The starting design is a 67-residue minibinder of four helices, set against a largely helical target, a DUF4296 domain-containing protein from Bacteroidota.

Target sequence: MCVKFPLKYLLYSIILLLLACGGKDKAAERPAYLMDEDTFISILIELHLADAMIEIEKTPKDSAMIRVAAFQKQTLKSHDVTLLEYEKTFKYYKDNPERFEKLYDKLFQKINILESELNN

Starting design: NIIEAYKRKAEVAKEFIKENGGKDLTLEEVEEGIKEVMKKQGLPVDDLMAAILALILKPEAVSKMLQ

Here is the predicted structure of the unmutated complex.
Amino acid sequence: MCVKFPLKYLLYSIILLLLACGGKDKAAERPAYLMDEDTFISILIELHLADAMIEIEKTPKDSAMIRVAAFQKQTLKSHDVTLLEYEKTFKYYKDNPERFEKLYDKLFQKINILESELNN
Amino acid sequence: NIIEAYKRKAEVAKEFIKENGGKDLTLEEVEEGIKEVMKKQGLPVDDLMAAILALILKPEAVSKMLQ
């Protein structure tokens, strides 16, 4: 049996790699003052669903713009999120577009789960 | 189908973010950028879709509308 290294050397290599990677990039990337990420995702989903409903209902543009604006305010209130918190969180993601793209990947995951539940 | 409309709109938003992220754009500039994404994806350019998506992607504009 060709056993080249004891398991402890593999563990040391894994631990060393984790120490080398863990200290510089991840701990400081999301400020603590931002609103909860899952809540932010839920709000974005609800806004995109409202947009989709407006398209299907063929709402006239002026009415649609007012409805979406009012719905955004109502949605923030229903999640107990202030407009200031939402705008700060949105600005953070806008300024970090790679993170914003990953956030949208989570939006797609959630809607795909919902679609599966509705079709079953 | 609302799910398909949702996915199409979210895909346009994601591509806009990829192309224009980090920029401080006016609401009008966001709207035009969304229309350019629609063109690149082969979608019909829809003034209503672009306008609503711009409000979603620039929430501070909503505050000014509701004052």
């Amino acid at each position: 049996m060709c056993v080249k290294f004891p398991l402890k050397y593999l563990l040391y290599s894994i631990i060393l790699l984790l120490l080398a990677c863990g200290g510089k990039d991840k701990a400081a990337e999301r400020p603590a003052y931002l609103m909860d990420e899952d809540t932010f995702i839920s709000i974005l989903i609800e806004l995109h669903l409202a947009d989709a409903m407006i398209e299907i209902e063929k709402t006239p543009k002026d009415s649609a713009m007012i409805r979406v604006a009012a719905f955004q305010k109502q949605t923030l209130k229903s999640h107990d999120v202030t407009l200031l918190e939402y705008e700060k969180t949105f600005k953070y993601y806008k300024d970090n577009p790679e993170r914003f793209e990953k956030l949208y990947d989570k939006l797609f995951q959630k809607i795909n789960i919902l679609e599966s539940e509705l079709n079953n | 189908n609302i799910i398909e409309a949702y996915k199409r709109k979210a895909e346009v938003a994601k591509e806009f973010i990829k192309e224009n992220g980090g920029k401080d754009l006016t609401l009008e500039e966001v709207e035009e950028g969304i229309k350019e994404v629609m063109k690149k994806q082969g979608l019909p350019v829809d003034d209503l879709m672009a306008a609503i998506l711009a409000l979603i992607l620039k929430p501070e504009a909503v505050s000014k509308m509701l004052q």

The binder's first helix runs past the target's Ala52, Tyr104, Phe108 and Ile111, with salt bridges along its edges. Its third helix meets the target around Asp51 and Met65, and its fourth reaches Ala69, Lys73, Tyr86 and Phe90. All structures and binding effects described here are a prediction model's estimates, and none has been measured. Each mutant is made from, and compared with, the working design, meaning the best so far.

## Mutant 1: position 55

What does methionine in place of the binder's Leu55 do? The mutant is expected to bind about as well as before. Leucine rests on the target's Met65, and methionine also reaches Val68 and Ala69. Either hydrophobic side chain seems to suit this nonpolar patch, and the working design keeps leucine.

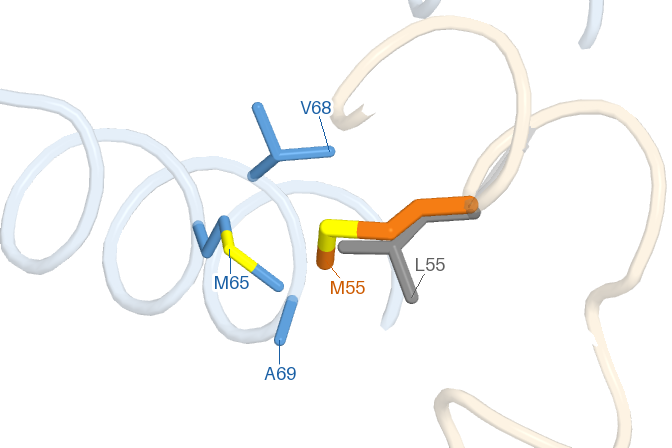
Methionine in place of Leu55 near the target's Met65, Val68 and Ala69, with the old side chain gray, the new one orange and target residues blue. Each close-up shows one of several predicted models, with close polar atoms joined by dashes; only those that persist from model to model count as bonds in the text.

## Mutant 2: position 59

How does asparagine in place of Pro59 fare? It is expected to give a weaker binder. Proline, early in the fourth helix, lies against the target's Tyr86 and Phe90. Asparagine keeps both and hydrogen-bonds to Gln72, but the binder's Ile56 loses the target's His48, and Leu57 loses Phe90. The new bond may not repay the looser packing, and proline stays.

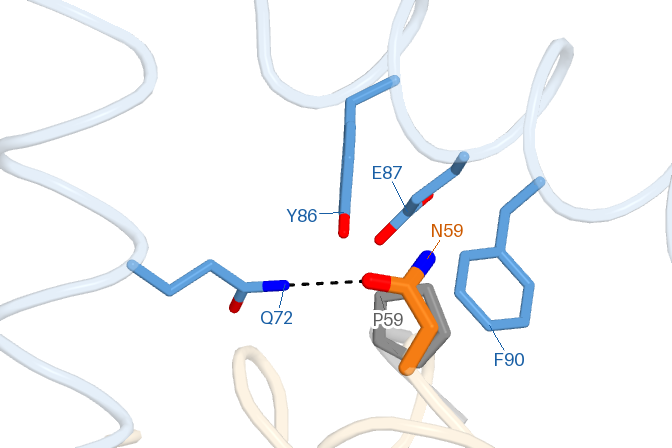
Asparagine in place of Pro59, with the target's Gln72, Tyr86, Glu87 and Phe90.

## Mutant 3: position 17

What follows from methionine in place of Ile17? A stronger binder is expected. Isoleucine, on the first helix, touches the target's Pro97, Phe100 and Tyr104. Methionine keeps Phe100 and trades the others for Phe90 and Lys94, its long, flexible chain perhaps fitting better between the aromatic rings. The binder's Tyr6 also gains a hydrogen bond to the target's Leu107 backbone, and Glu31 a salt bridge to Lys61. This becomes the working design.

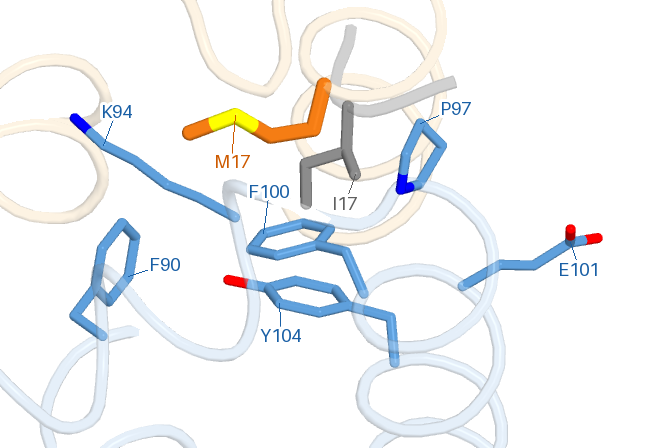
Methionine in place of Ile17, with the target's Phe90, Lys94, Pro97, Phe100 and Tyr104.

## Mutant 4: position 59

What about tyrosine in place of Pro59? This is expected to be a much weaker binder. In the working design, proline touches the target's Tyr86, Glu87 and Phe90. Tyrosine loses Tyr86, and the binder's Met17 parts from Phe90, suggesting that the large ring disturbs the fit. It is not kept.

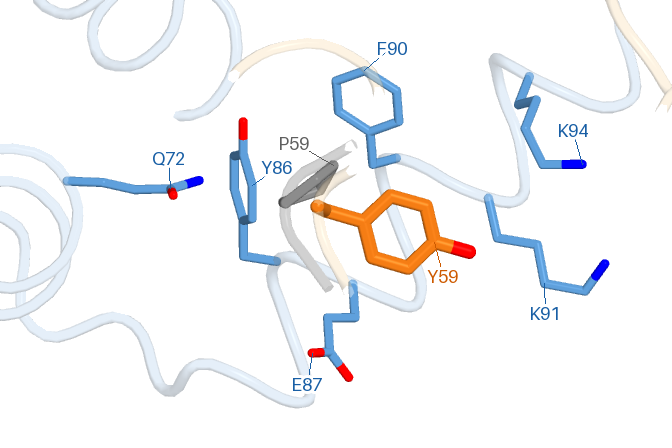
Tyrosine in place of Pro59, with the target's Tyr86, Glu87 and Phe90.

## Mutant 5: positions 59 and 66

What do serine in place of Pro59 and aspartate in place of Leu66 do together? The pair is expected to make a far weaker binder and is dropped. Serine retains only the target's Tyr86. Aspartate forms a salt bridge with Lys73 but gives up leucine's packing against Ala69, Ala70 and Lys73. Both remove nonpolar contact, so either could be responsible.

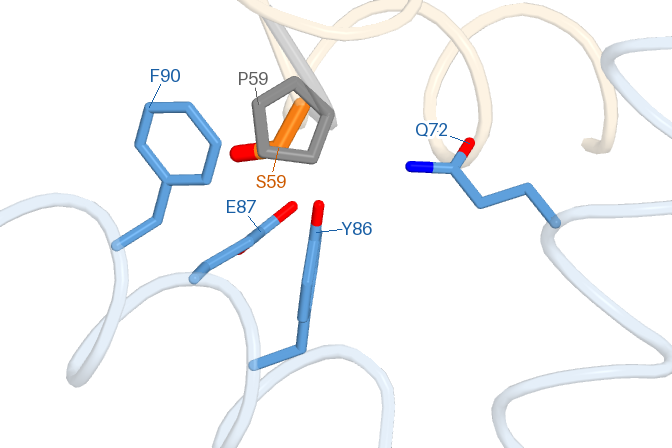
Serine in place of Pro59, with the target's Tyr86, Glu87 and Phe90.

## Mutant 6: position 53

How does the design respond to glutamate in place of Leu53? It is expected to become a much weaker binder. Leu53, on the third helix, makes a backbone hydrogen bond with the target's Asp51. Glutamate bonds to His48 instead and brings negative charge close to Asp51, which loses its salt bridge with the binder's Lys9. Repulsion probably contributes, and leucine remains.

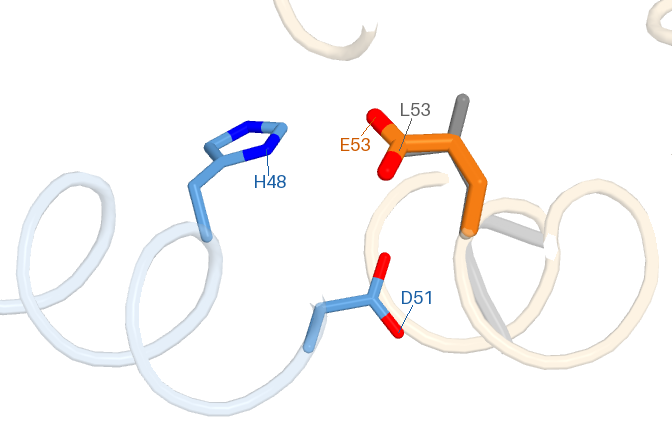
Glutamate in place of Leu53, with the target's His48 and Asp51.

## Mutant 7: position 59

What happens with arginine in place of Pro59? A far weaker binder is expected, so proline stays. Arginine finds no lasting partner to replace the target's Tyr86, Glu87 and Phe90, even though Glu87 carries the opposite charge. The binder's Ile52 also loses the target's Glu55 and Met65, so the disturbance appears to spread.

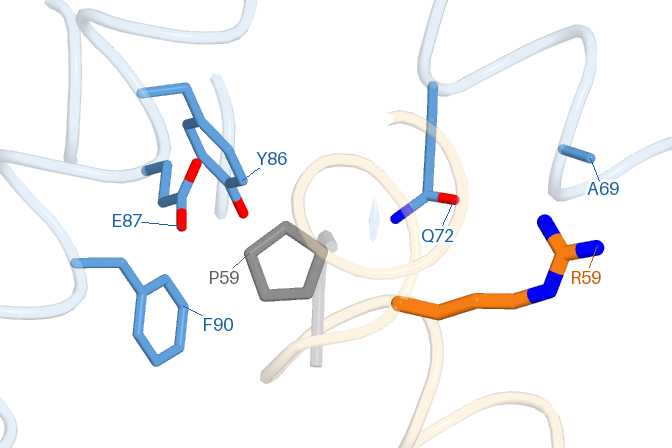
Arginine in place of Pro59, with the target's Tyr86, Glu87 and Phe90.

## Mutant 8: position 60

What is the effect of glutamine in place of Glu60? Binding is expected to be essentially unchanged. Both side chains rest against the target's Glu87. Removing a negative charge beside another might seem helpful, but it apparently matters little here, and the working design keeps glutamate.

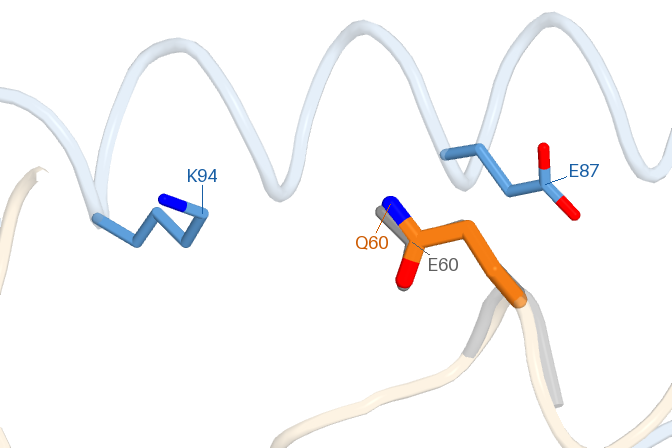
Glutamine in place of Glu60, with the target's Glu87 and Lys94.

## Mutant 9: positions 6 and 10

What comes of leucine in place of Tyr6 with valine in place of Ala10? The mutant is expected to be a comparable binder. Leucine keeps the target's His48, Leu49 and Ile111 but loses Ile45 and the hydrogen bond to Leu107's backbone. Valine, one turn along, adds His48, Leu107 and Ile111 to alanine's Tyr104 and Phe108. Growth at one position may offset shrinkage at the other. Neither substitution is carried forward.

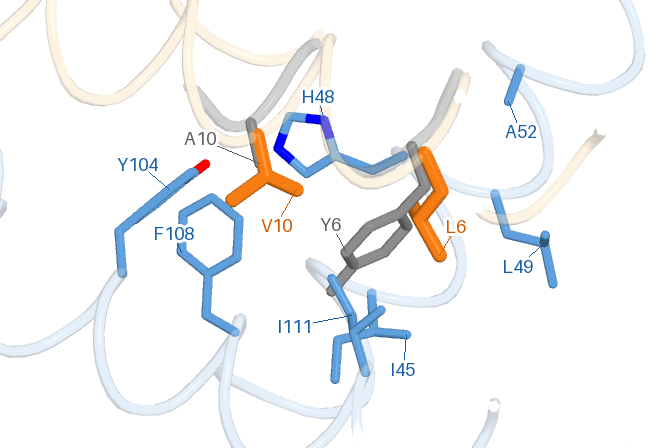
Leucine in place of Tyr6 and valine in place of Ala10, with the target's Ile45, His48, Tyr104, Phe108 and Ile111.

## Mutant 10: position 53

How does isoleucine in place of Leu53 compare? It is expected to yield a much weaker binder and is set aside. The backbone hydrogen bond to the target's Asp51 gives way to a faint touch, and the binder's Lys9 again loses its salt bridge there. Since both glutamate and an uncharged isomer do this, leucine's shape probably helps position the helix.

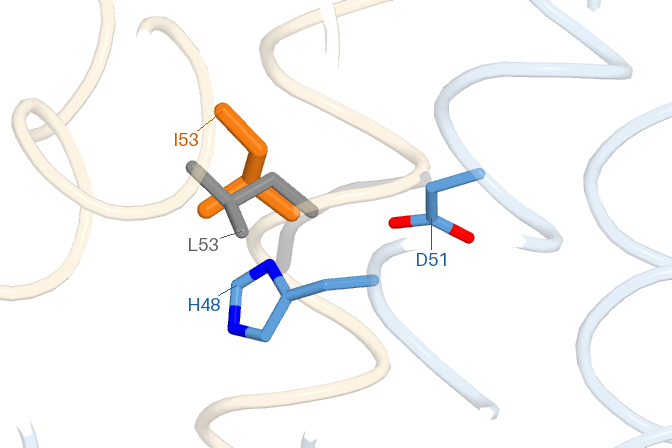
Isoleucine in place of Leu53, with the target's His48 and Asp51.

## Mutant 11: positions 59 and 65

What about glutamate in place of Pro59 and arginine in place of the binder's Met65? Together they are expected to give a far weaker binder. Glutamate holds only the target's Phe90. Arginine makes no consistent contact, where methionine lay against the target's own Met65 and Ala69. Charges seem poorly suited to these packing roles, though the two effects cannot be separated. Both are discarded.

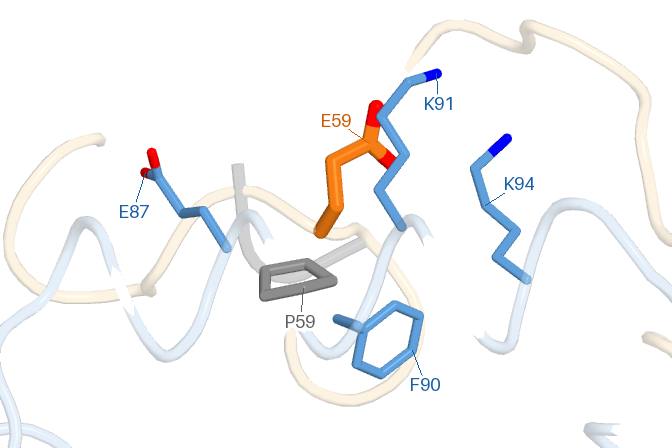
Glutamate in place of Pro59 near the target's Glu87, Phe90 and Lys94, with the old binder laid onto the new pose.

## Mutant 12: positions 63 and 65

What do glutamate in place of Ser63 and valine in place of the binder's Met65 bring? The result is expected to be a stronger binder. Serine only grazes the target's Leu83, whereas glutamate forms a salt bridge with Lys73. Valine keeps the target's Met65 and Ala69 and adds Ile66. Either the charge pair or the extra packing could account for the gain, and both substitutions enter the working design.

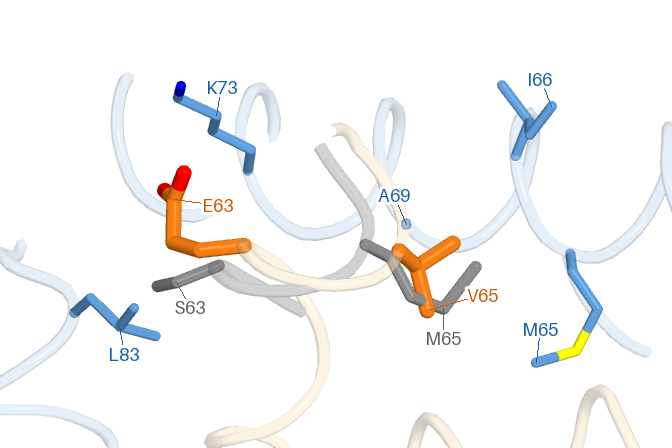
Glutamate in place of Ser63 and valine in place of Met65, with the target's Met65, Ile66, Ala69 and Lys73.

## Mutant 13: positions 10 and 48

How do methionine in place of Ala10 and threonine in place of Leu48 fare? A weaker binder is expected. Methionine adds the target's His48 and Leu107, while threonine keeps Lys61 but loses Lys58. Elsewhere, the binder's Ile3 leaves Ile111, Lys14 leaves Glu101, and Leu53 loses its bond to Asp51. These losses may outweigh the additions, and neither substitution is kept.

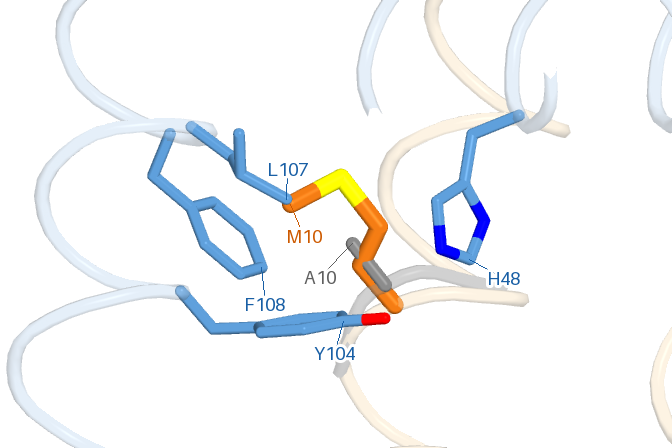
Methionine in place of Ala10, with the target's His48, Tyr104, Leu107 and Phe108.

## Mutant 14: positions 10 and 59

What results from valine in place of Ala10 and leucine in place of Pro59? This mutant is expected to be a much weaker binder and is dropped. Valine gains the target's His48 and Leu107, while leucine keeps Tyr86 and Glu87 but loses Phe90. Earlier results make the loss of proline the likelier cause, although valine has not been tried alone.

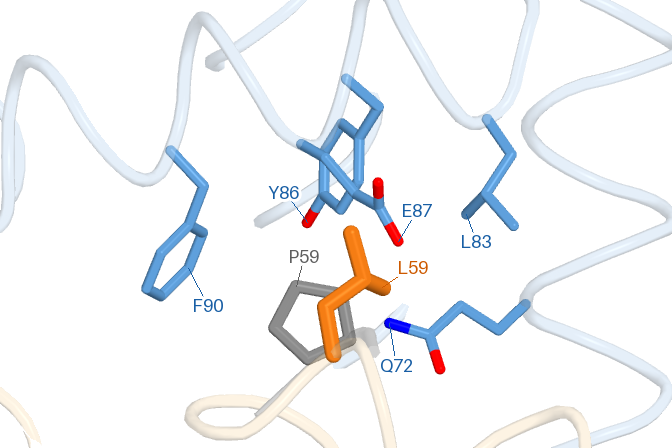
Leucine in place of Pro59, with the target's Tyr86, Glu87 and Phe90.

## Mutant 15: position 10

What does methionine in place of Ala10 do alone? It is expected to make a weaker binder, so alanine stays. As in mutant 13, it gains the target's His48 and Leu107 while the binder's Ile3 and Lys14 lose Ile111 and Glu101. That setback therefore needs no contribution from threonine. Methionine may be bulky enough to nudge the first helix out of place.

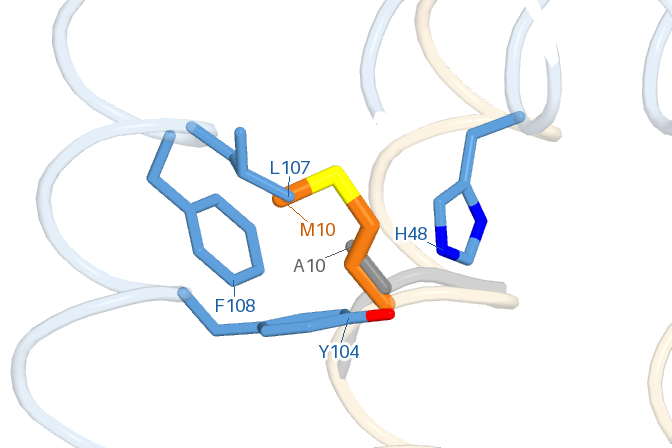
Methionine in place of Ala10 on its own, with the target's His48, Tyr104, Leu107 and Phe108.

## Mutant 16: positions 10 and 52

What happens when methionine in place of Ala10 joins methionine in place of Ile52? The expectation is a far weaker binder. Met10 makes the same contacts as before. Met52 keeps the target's Asp51, Ile54, Glu55, Ala64 and Val68 but loses Met65. The drop exceeds that of Met10 alone, suggesting that branched isoleucine fits this site better. The working design is unchanged.

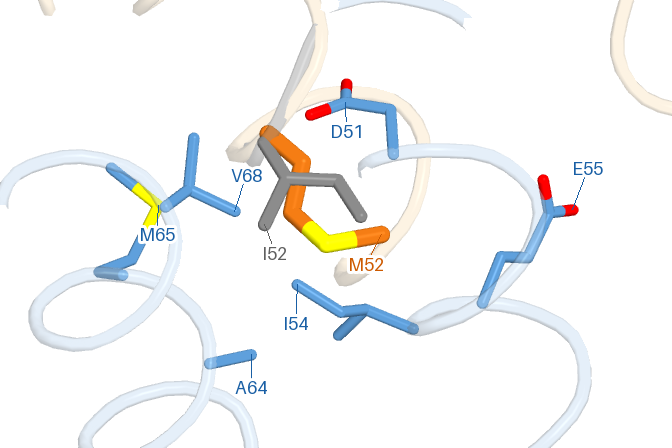
Methionine in place of Ile52, with the target's Asp51, Ile54, Glu55, Ala64, Met65 and Val68.

## Mutant 17: positions 3 and 5

What about lysine in place of Ile3 and tyrosine in place of Ala5? They are expected to produce a much weaker binder and are not retained. Lysine stays against the target's Glu115 but loses Ile111, while tyrosine keeps Ala52 and trades Ile56 for Glu55. The binder's Tyr6 loses both Ile45 and its bond to Leu107. Either substitution could be unseating this end of the helix.

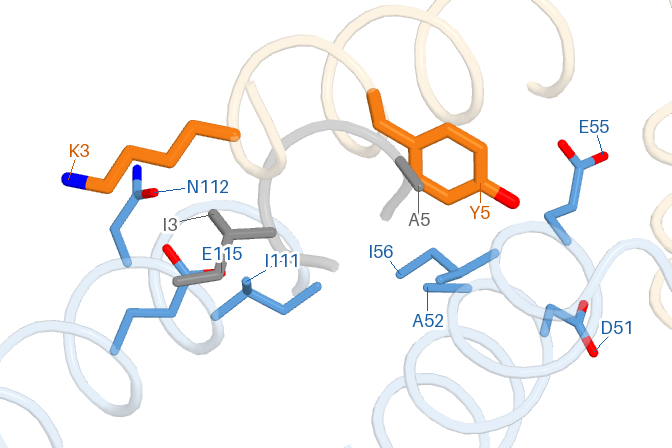
Lysine in place of Ile3 and tyrosine in place of Ala5, with the target's Ala52, Glu55, Ile56, Ile111 and Glu115.

## Mutant 18: positions 59 and 66

How do isoleucine in place of Pro59 and tryptophan in place of Leu66 perform? A far weaker binder is expected. Isoleucine keeps the target's Tyr86 but exchanges Glu87 and Phe90 for Gln72 and Leu83. Tryptophan touches only Ile66, abandoning Ala69, Ala70 and Lys73. Hydrophobicity alone seems insufficient, though neither effect is isolated. Both are left behind.

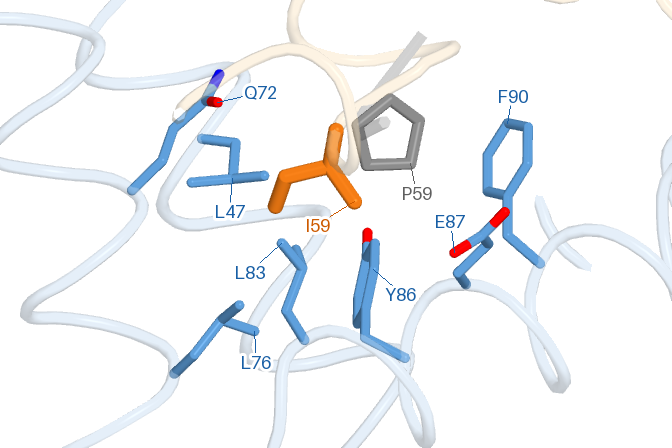
Isoleucine in place of Pro59, with the target's Gln72, Leu83, Tyr86, Glu87 and Phe90.

## Mutant 19: position 57

What does asparagine in place of Leu57 do? It is expected to leave a much weaker binder, and leucine stays. Both residues touch the target's Phe90, so the local contacts do not explain the drop. A polar amide may be a poor partner for the ring, and the binder's distant Ile2 and Ala5 lose the target's Ile56, hinting at a wider shift.

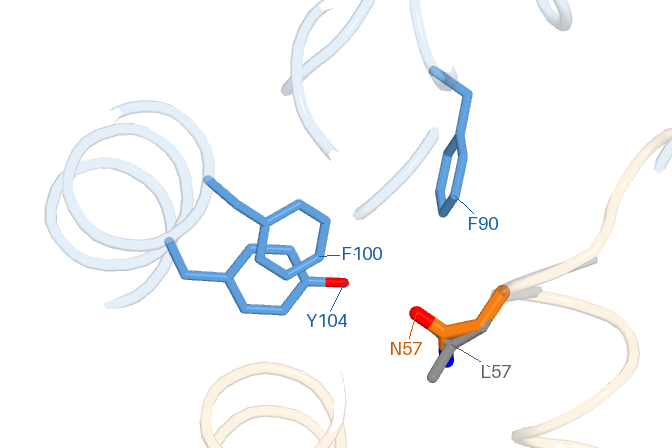
Asparagine in place of Leu57, with the target's Phe90, Phe100 and Tyr104.

## The design and its target

The best design is mutant 12, carrying methionine in place of Ile17, glutamate in place of Ser63 and valine in place of Met65. It is expected to be a far stronger binder than the starting design, and its interface is predicted with confidence.

Final design: NIIEAYKRKAEVAKEFMKENGGKDLTLEEVEEGIKEVMKKQGLPVDDLMAAILALILKPEAVEKVLQ

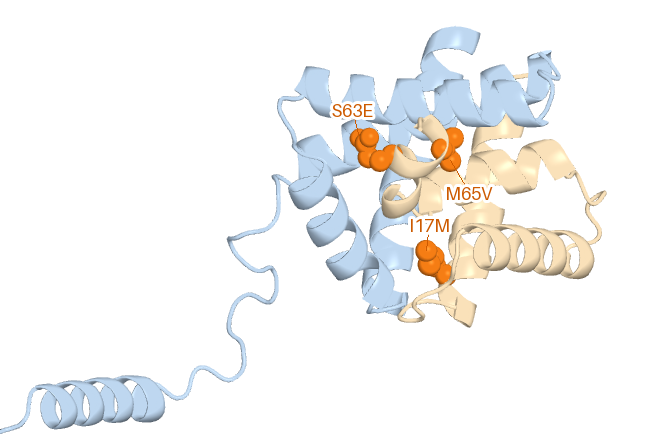
The final complex, with the target pale blue, the binder pale orange and side chains that differ from the start as orange spheres.

Along the binder's first helix, the predictions favor methionine at 17, against the target's Phe90 and Phe100, and a small residue at 10, facing Tyr104 and Phe108. Alanine serves there, and valine is tolerated alongside leucine at 6. The binder's Lys7, Arg8, Lys9 and Lys14 pair with acidic target residues, though their importance is untested.

In the third helix, they favor Ile52 beside the target's Ile54 and Met65, Leu53 at Asp51 and Leu57 against Phe90, with leucine or methionine at 55. In the fourth, they favor proline at 59, whose compact, rigid ring probably both shapes the helix and fits against the target's Tyr86 and Phe90. Glu63 and Val65 are favored as a pair, meeting the target's Lys73 and its nonpolar patch around Ile66 and Ala69.

The predictions argue against replacing Pro59, putting methionine at 10, altering Leu53 even to isoleucine, or making position 57 polar. They also discourage charges at 3, 65 and 66 and large rings at 5 and 66, though these appear only in double mutants. Extra contacts at one position seem worth having only when the rest of the interface stays seated.